The starting design is an antibody Fv that lies across the N-terminal loop of its target, a thioesterase domain-containing protein from Pseudomonadota, with the light chain also reaching a second loop.

Target: MDIPQGFRPLFRSSPFFDLLGPFYYRENSEGFTVGIRVEEKHTNARGIAHGGLFMALADIALGYNAAFSKDPPLKLVTTTMTTDFAGSAKIGDWLEAAVDIQKTGSRLVFANTYISAGEERVVRASASFLVLS

Starting design: VH: DVQLQESGPSLVKPSQTLSLTCSVTGDTIDYDEWSWIRKFPGNRLEYMGYVGGDGNAKYNPSLKSRISITRDTSKNQYYLDLNSVTTEDTATYYCANLNRDYWGQGTLVTVSA VL: DIVLTQSPATLSVTPGNSVSLSCRASQSVRPFLHWYQQKSHESPRLLIKYSYERDSGIPSRFRGRGRGTRFRLSINSVETEDFGMYFCQQSKSHISTFGGGTKLEIK

The two are predicted to dock like this:
Amino acid sequence: MDIPQGFRPLFRSSPFFDLLGPFYYRENSEGFTVGIRVEEKHTNARGIAHGGLFMALADIALGYNAAFSKDPPLKLVTTTMTTDFAGSAKIGDWLEAAVDIQKTGSRLVFANTYISAGEERVVRASASFLVLS
Amino acid sequence: DVQLQESGPSLVKPSQTLSLTCSVTGDTIDYDEWSWIRKFPGNRLEYMGYVGGDGNAKYNPSLKSRISITRDTSKNQYYLDLNSVTTEDTATYYCANLNRDYWGQGTLVTVSA
Amino acid sequence: DIVLTQSPATLSVTPGNSVSLSCRASQSVRPFLHWYQQKSHESPRLLIKYSYERDSGIPSRFRGRGRGTRFRLSINSVETEDFGMYFCQQSKSHISTFGGGTKLEIK
Repeated sequence: MDIPQGFRPLFRSSPFFDLLGPFYYRENSEGFTVGIRVEEKHTNARGIAHGGLFMALADIALGYNAAFSKDPPLKLVTTTMTTDFAGSAKIGDWLEAAVDIQKTGSRLVFANTYISAGEERVVRASASFLVLS
Repeated sequence: DVQLQESGPSLVKPSQTLSLTCSVTGDTIDYDEWSWIRKFPGNRLEYMGYVGGDGNAKYNPSLKSRISITRDTSKNQYYLDLNSVTTEDTATYYCANLNRDYWGQGTLVTVSA
Repeated sequence: DIVLTQSPATLSVTPGNSVSLSCRASQSVRPFLHWYQQKSHESPRLLIKYSYERDSGIPSRFRGRGRGTRFRLSINSVETEDFGMYFCQQSKSHISTFGGGTKLEIK
């Protein structure tokens, strides 16, 4: 139905994110949580959220938080992402990815996220990023 | 190809309500934040407020209860109403979506007796 | 509310010379500080987003820098097409604000 209080439309867009979107964000003291409502276009043949949606949400959340962990923001490319699908989500569910930046190095950034559907954690993901000079 | 176009009166008398329409083509107003921004004769820009994809609006406190921003998703239009105008409200009014860098061409509204 | 203060109000420059424009925020807006150009009878044009990133099609002579509350826009080797108004804008709060502007004019 409605977007949870405190969320705003994601401040960046791209053709890929527009296709899957709309995505939203909520800023906290150290970074931001990325969210999306599951719609019919996000479903697999069984009518539940496609694993690819979780991977896209994780990539957005991990990547944006990694880039903005520094001032000026880092230019990054994803080198590795691991996604563990421990649960599922259905049409109407609100997905949130809150990010934990484990380390921001001069060459690599390491970050983790748990994606929740409502109050239940359904996906675990982690990523590393190469810092582009 | 996305276009935002302002329409409405170019002349409004003091104490009246200034009403403008932004017509959006090439994208939907069902999402994002859709704003009104004005430029005063001294080249100062003022962000007036927005209506969100959920239909709720937020306003610049300096305009308080004088301002209302609404939308009609069936027409893909959103609107500005500014009540009790004075000559200090003379400005070029823009509709805009700042996240996507969409701007209308602007419409000059003069408030004069 | 977040107040953005731009200086100078007017900057006169001979084409070919370089300039730097200042924007100061009353509180941290990181990373949501952006720069716009507005020429006469035109809508604002986004130049720099998130303090440092040039928008698509913006010449490399435009460069943004800054942190926290202090930001600058540099224009190296000003060209005649660059004259006009420059505004900083913050998008950290729901209600955005603009700086008072810097007019860049030919000396």

Heavy- and light-chain residues carry the prefixes H: and L:, target residues carry none, and numbering is sequential along each chain. The heavy chain meets Arg8, Pro9, Asp18 and Pro22, while the light chain covers Arg8, Phe11, Arg12, Glu27, Phe68 and Lys70 through Pro73. All structures here are predicted, and every verdict on binding is computed from them rather than measured.

Round 1 tries H:Tyr31Phe + L:Phe32Val. The tyrosine rests against Pro22 and the phenylalanine against Phe11. In silico, the pair should lower affinity for the target. Both new residues keep those partners, and L:Pro31 now reaches Phe11 too. Valine may cover Phe11 less well than a ring does, though the lost hydroxyl could also matter. The starting design remains the current lead.

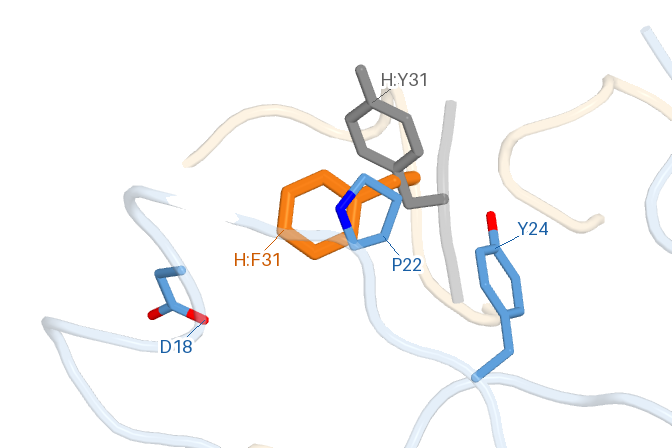
H:Tyr31Phe near Asp18, Pro22 and Tyr24, with the old side chain gray, the new one orange and target residues blue. Only one of the repeated predictions is pictured each time, with dashes for its possible hydrogen bonds; only those that persist from model to model count as bonds in the text.

Round 2 tests L:Ser93Trp + L:His94Tyr in CDR-L3, where the serine makes a backbone hydrogen bond to Arg8 and the histidine leans on the same residue. With these mutations, predicted binding appears diminished. L:Tyr94 still lies against Arg8, but L:Trp93 only grazes it and the hydrogen bond is gone. The added bulk probably shifts the loop.

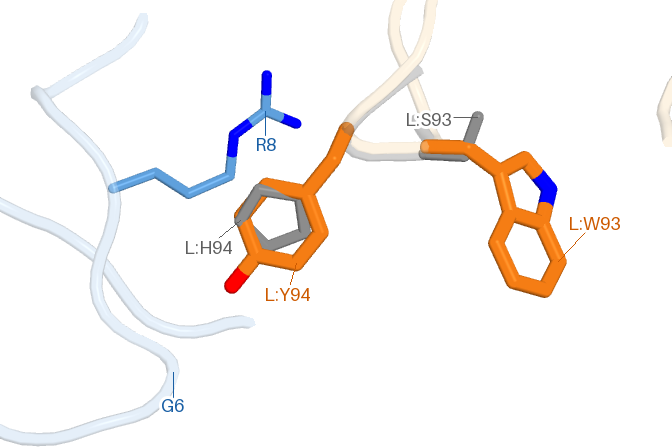
L:Ser93Trp + L:His94Tyr beside Gly6 and Arg8.

Round 3 combines H:Tyr31Arg + L:Tyr50Phe. H:Tyr31 touches Pro22, while L:Tyr50 sits among Phe11, Arg12 and Phe68 and hydrogen-bonds to the Phe11 backbone. The binder bearing both is predicted to stick better than the starting design, and becomes the current lead. H:Arg31 keeps Pro22 and adds a salt bridge to Asp18, a plausible source of the gain. L:Phe50 gives up the hydrogen bond but keeps the packing, and L:Lys49 now sits near the like-charged Arg12.

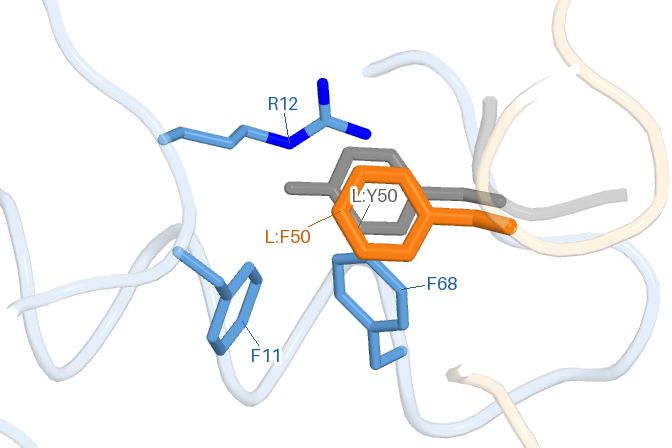
L:Tyr50Phe among Phe11, Arg12 and Phe68.

Round 4 brings L:Arg30Glu + L:Phe50Gln. The arginine forms a salt bridge with Asp71 and hydrogen-bonds to the backbone of Phe68 and Lys70, and the phenylalanine nestles against Phe11, Arg12 and Phe68. Modelling says affinity should fall sharply. No reliable complex emerges, so there are no new contacts to inspect. Placing an acid near Asp71 and removing a ring from an aromatic patch could each be costly.

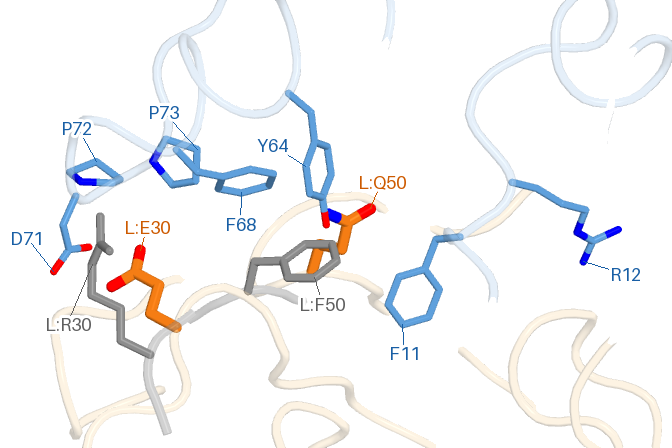
L:Arg30Glu + L:Phe50Gln with Phe11, Arg12, Phe68 and Asp71.

Round 5 is H:Asp32Ser + H:Arg100Ser. The aspartate just brushes Pro9, and the arginine pairs with Asp18. In their presence, computed binding appears greatly diminished. H:Ser32 still brushes Pro9, but H:Ser100 has no lasting contact. H:Arg31 also lets go of Asp18, and L:Lys92 loses its backbone hydrogen bond to Arg8. Leaving Asp18 without its arginines likely explains much of the drop.

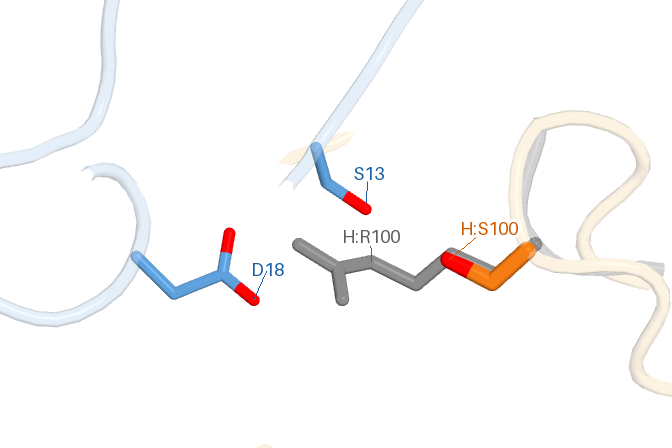
H:Arg100Ser near Ser13 and Asp18.

Round 6 pairs L:Arg30Glu + L:Phe32His. In the current lead, the arginine holds Asp71 and the nearby backbone, and the phenylalanine touches Phe11, Tyr25 and the target's own Phe32. This binder is expected to stick far worse than the lead. L:Glu30 loses the arginine's bonds and sits close to Asp71, where repulsion is likely. L:His32 trades Tyr25 for a hydrogen bond to Glu27, and H:Asn99 settles against Phe11, but these apparently cannot compensate.

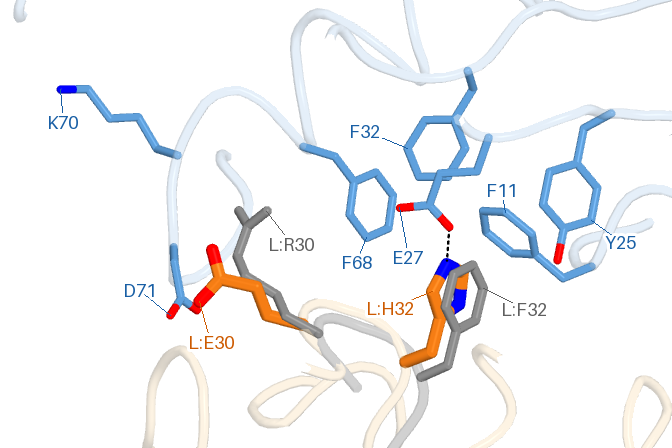
L:Arg30Glu + L:Phe32His with Phe11, Tyr25, Glu27, Phe32 and Asp71.

Round 7 introduces H:Asn99Leu + L:Asp55Glu. The asparagine in CDR-H3 only skims Pro9, Leu10 and Phe11, and the aspartate has no regular partner on the target. In silico, the mutations should raise affinity, and both join the current lead. H:Leu99 packs against Phe11, Arg12 and Ser13, although the backbone bond from L:Lys92 to Arg8 disappears. L:Glu55 remains out of contact, so better nonpolar packing by the leucine is the likelier explanation.

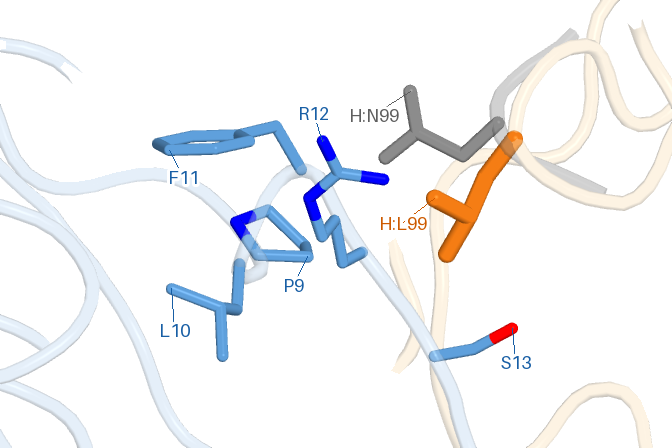
H:Asn99Leu along the stretch from Pro9 to Ser13.

Round 8 tries H:Asp32Ile + L:Glu53Tyr. The aspartate lies at the edge of Pro9, and the glutamate forms a salt bridge with Arg12. With this pair, predicted binding appears much weaker. The complex cannot be placed with confidence. Tyrosine cannot supply the charge that Arg12 was paired with, and isoleucine may disturb CDR-H1, but neither idea can be checked here.

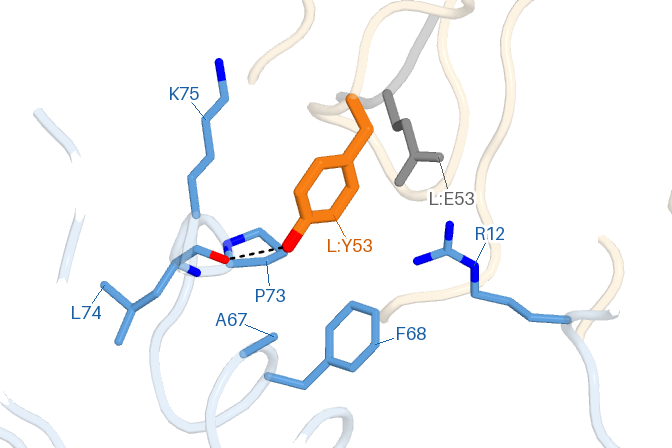
L:Glu53Tyr near Arg12, Phe68 and Pro73.

Round 9 tests L:Glu53Trp + L:Lys92Tyr, replacing residues that form salt bridges with Arg12 and Glu27, respectively. The resulting binder is predicted to stick worse than the current lead. L:Trp53 spreads over Arg12, Phe68 and Pro73, and L:Tyr92 rests on Glu27. The extra aromatic surface seems not to repay the loss of charge pairing.

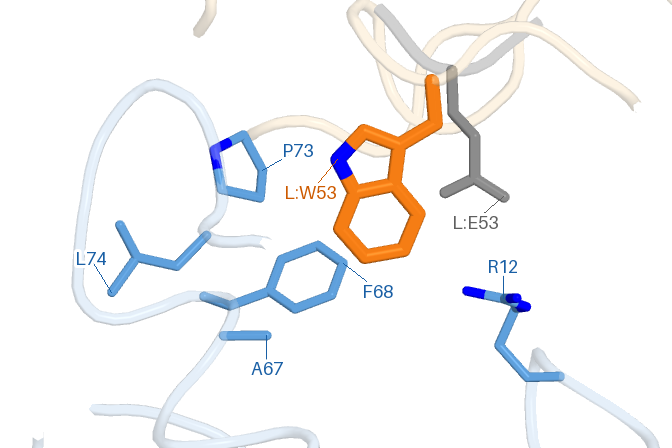
L:Glu53Trp beside Arg12, Phe68 and Pro73.

Round 10 combines H:Leu99Trp + L:Lys92Asn. The leucine fits against Phe11, Arg12 and Ser13, and the lysine pairs with Glu27. Computationally, the mutations should lower affinity substantially. No dependable pose is found. Tryptophan may be too large for the space leucine fills, and neutral asparagine cannot maintain the salt bridge.

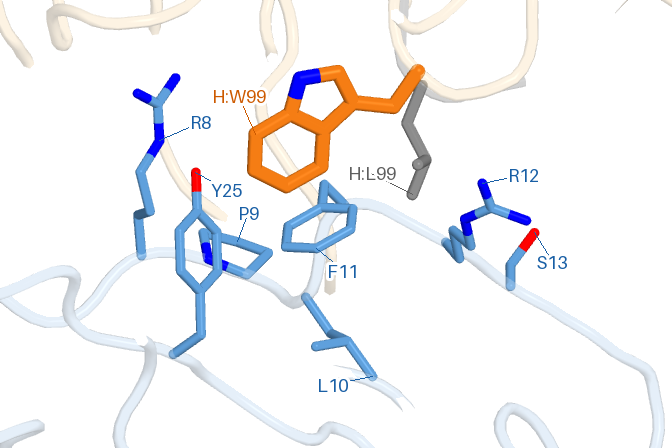
H:Leu99Trp with Phe11, Arg12, Ser13 and Tyr25.

Round 11 is H:Gly52Ser + L:Phe50Tyr. The glycine makes no consistent contact, and the phenylalanine touches Phe11, Arg12 and Phe68. In their presence, modelled binding appears essentially unaffected, so the current lead stays. H:Ser52 reaches Pro9, H:Asp54 meets Ile3, and L:Tyr50 restores the hydrogen bond to the Phe11 backbone. Together with rounds 3 and 4, this suggests that the ring at L:50 matters more than its hydroxyl.

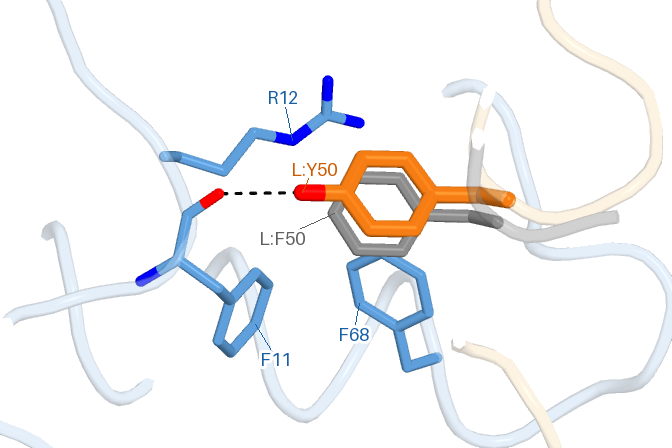
L:Phe50Tyr among Phe11, Arg12 and Phe68.

Round 12 brings H:Asp32Asn + H:Asp54Asn, at residues that lightly touch Pro9 and Ile3, respectively. The binder carrying them is expected to stick far worse than the current lead. Their own contacts are unchanged and do not explain this. However, H:Arg31 loses Asp18, as in round 5, and H:Leu99 loses Ser13. H:Asp32 may act indirectly, holding its arginine neighbor in position.

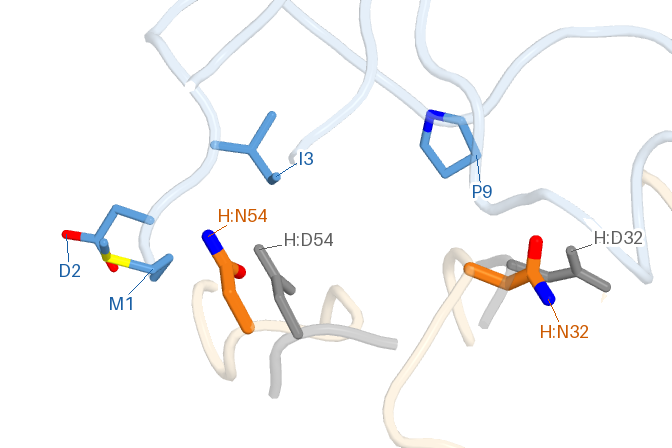
H:Asp32Asn + H:Asp54Asn near Ile3 and Pro9.

Round 13 pairs H:Asp32Ala + L:Tyr52Leu. The aspartate grazes Pro9, and the tyrosine lies against Pro73. In silico, affinity should drop steeply. H:Ala32 still grazes Pro9, and L:Leu52 shifts to Pro72. H:Arg31 again leaves Asp18, now ending up near the like-charged Lys41, and L:Ser91 loses its bond to Arg8. New hydrogen bonds from H:Arg100 to Ser13 and L:Gly68 to Asp71 do not offset this. The pattern strengthens the case for H:Asp32 as a support, although it is never mutated alone.

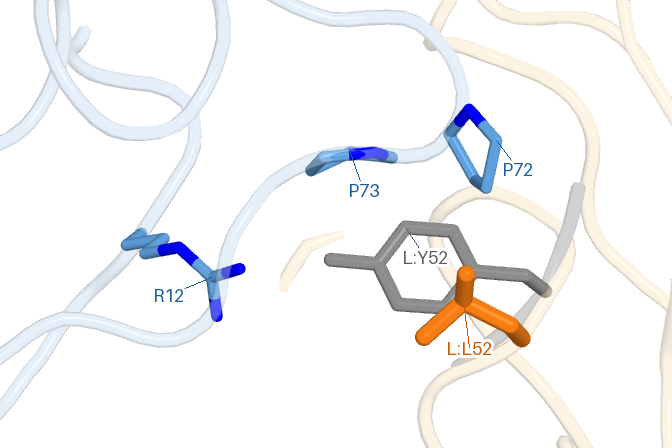
L:Tyr52Leu near Arg12, Pro72 and Pro73.

Round 14 introduces L:Arg30Tyr + L:Ser51Met. The arginine binds Asp71 and the backbone of Phe68 and Lys70, while the serine has no stable contact. With these mutations, predicted binding appears enhanced, and both enter the current lead. L:Tyr30 packs against Phe68 and Asp71 and keeps the hydrogen bond to the Lys70 backbone. L:Met51 brushes Asp71, and L:Tyr52 now rests on it too. The salt bridge thus seems dispensable when a neutral ring supplies packing, which glutamate did not offer.

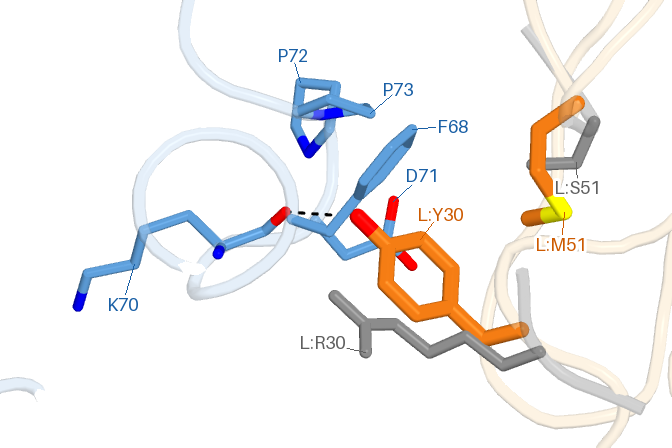
L:Arg30Tyr + L:Ser51Met beside Phe68, Lys70 and Asp71.

Round 15 tries L:Tyr52His + L:Ser91Thr. The tyrosine hydrogen-bonds to Asp71 and covers Asp71 through Pro73, and the serine makes a backbone hydrogen bond to Arg8. This binder is predicted to stick far worse than the current lead. L:His52 retains only Pro73, and L:Thr91 loses the bond and scarcely reaches Arg8. The grip on both target loops loosens, and either loss could be responsible.

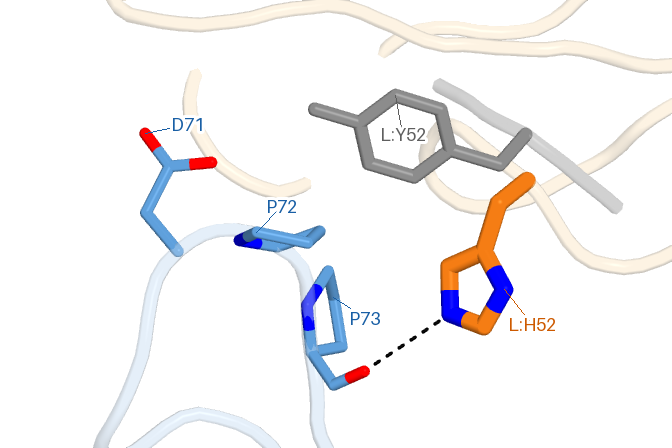
L:Tyr52His against Asp71, Pro72 and Pro73.

The best design overall comes from round 14 and carries H:Tyr31Arg + H:Asn99Leu + L:Arg30Tyr + L:Tyr50Phe + L:Ser51Met + L:Asp55Glu. It is predicted to bind far better than the start, with a confidently modelled interface.

Final design: VH: DVQLQESGPSLVKPSQTLSLTCSVTGDTIDRDEWSWIRKFPGNRLEYMGYVGGDGNAKYNPSLKSRISITRDTSKNQYYLDLNSVTTEDTATYYCANLLRDYWGQGTLVTVSA VL: DIVLTQSPATLSVTPGNSVSLSCRASQSVYPFLHWYQQKSHESPRLLIKFMYERESGIPSRFRGRGRGTRFRLSINSVETEDFGMYFCQQSKSHISTFGGGTKLEIK

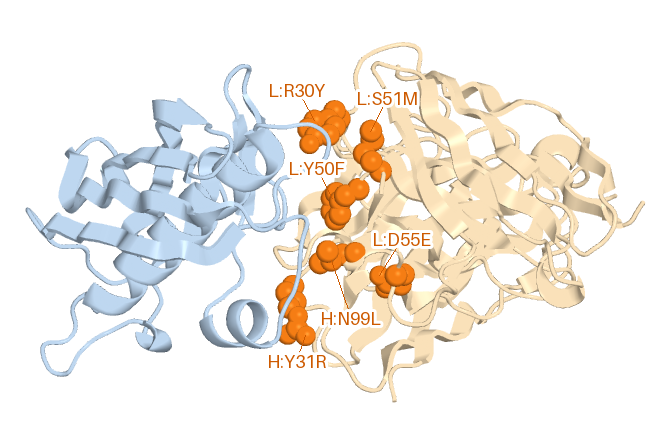
The whole final complex, with the target pale blue, the binder pale orange and side chains that differ from the start as orange spheres.

Because the mutations came in pairs, what this target wants must be inferred from recurring patterns. The predictions favor complementary charges: arginines at H:31 and H:100 for Asp18, glutamate at L:53 for Arg12, and lysine at L:92 for Glu27. Arg8 is held by H:Glu33, whose role was not tested, and by CDR-L3, where small serines at L:91 and L:93 preserve backbone hydrogen bonds. Around Phe11, the predictions favor leucine at H:99, phenylalanine at L:32, and phenylalanine or tyrosine at L:50. From Phe68 to Pro73, they favor tyrosines at L:30 and L:52, which combine packing with hydrogen bonding.

They disfavor an acid at L:30, tryptophan at H:99, extra bulk in CDR-L3, smaller substitutes for the aromatic rings of the light chain, and the loss of the charge pairs at Asp18, Arg12 and Glu27. They also favor keeping H:Asp32, which hardly meets the target, yet every design that replaces it is predicted to bind far worse.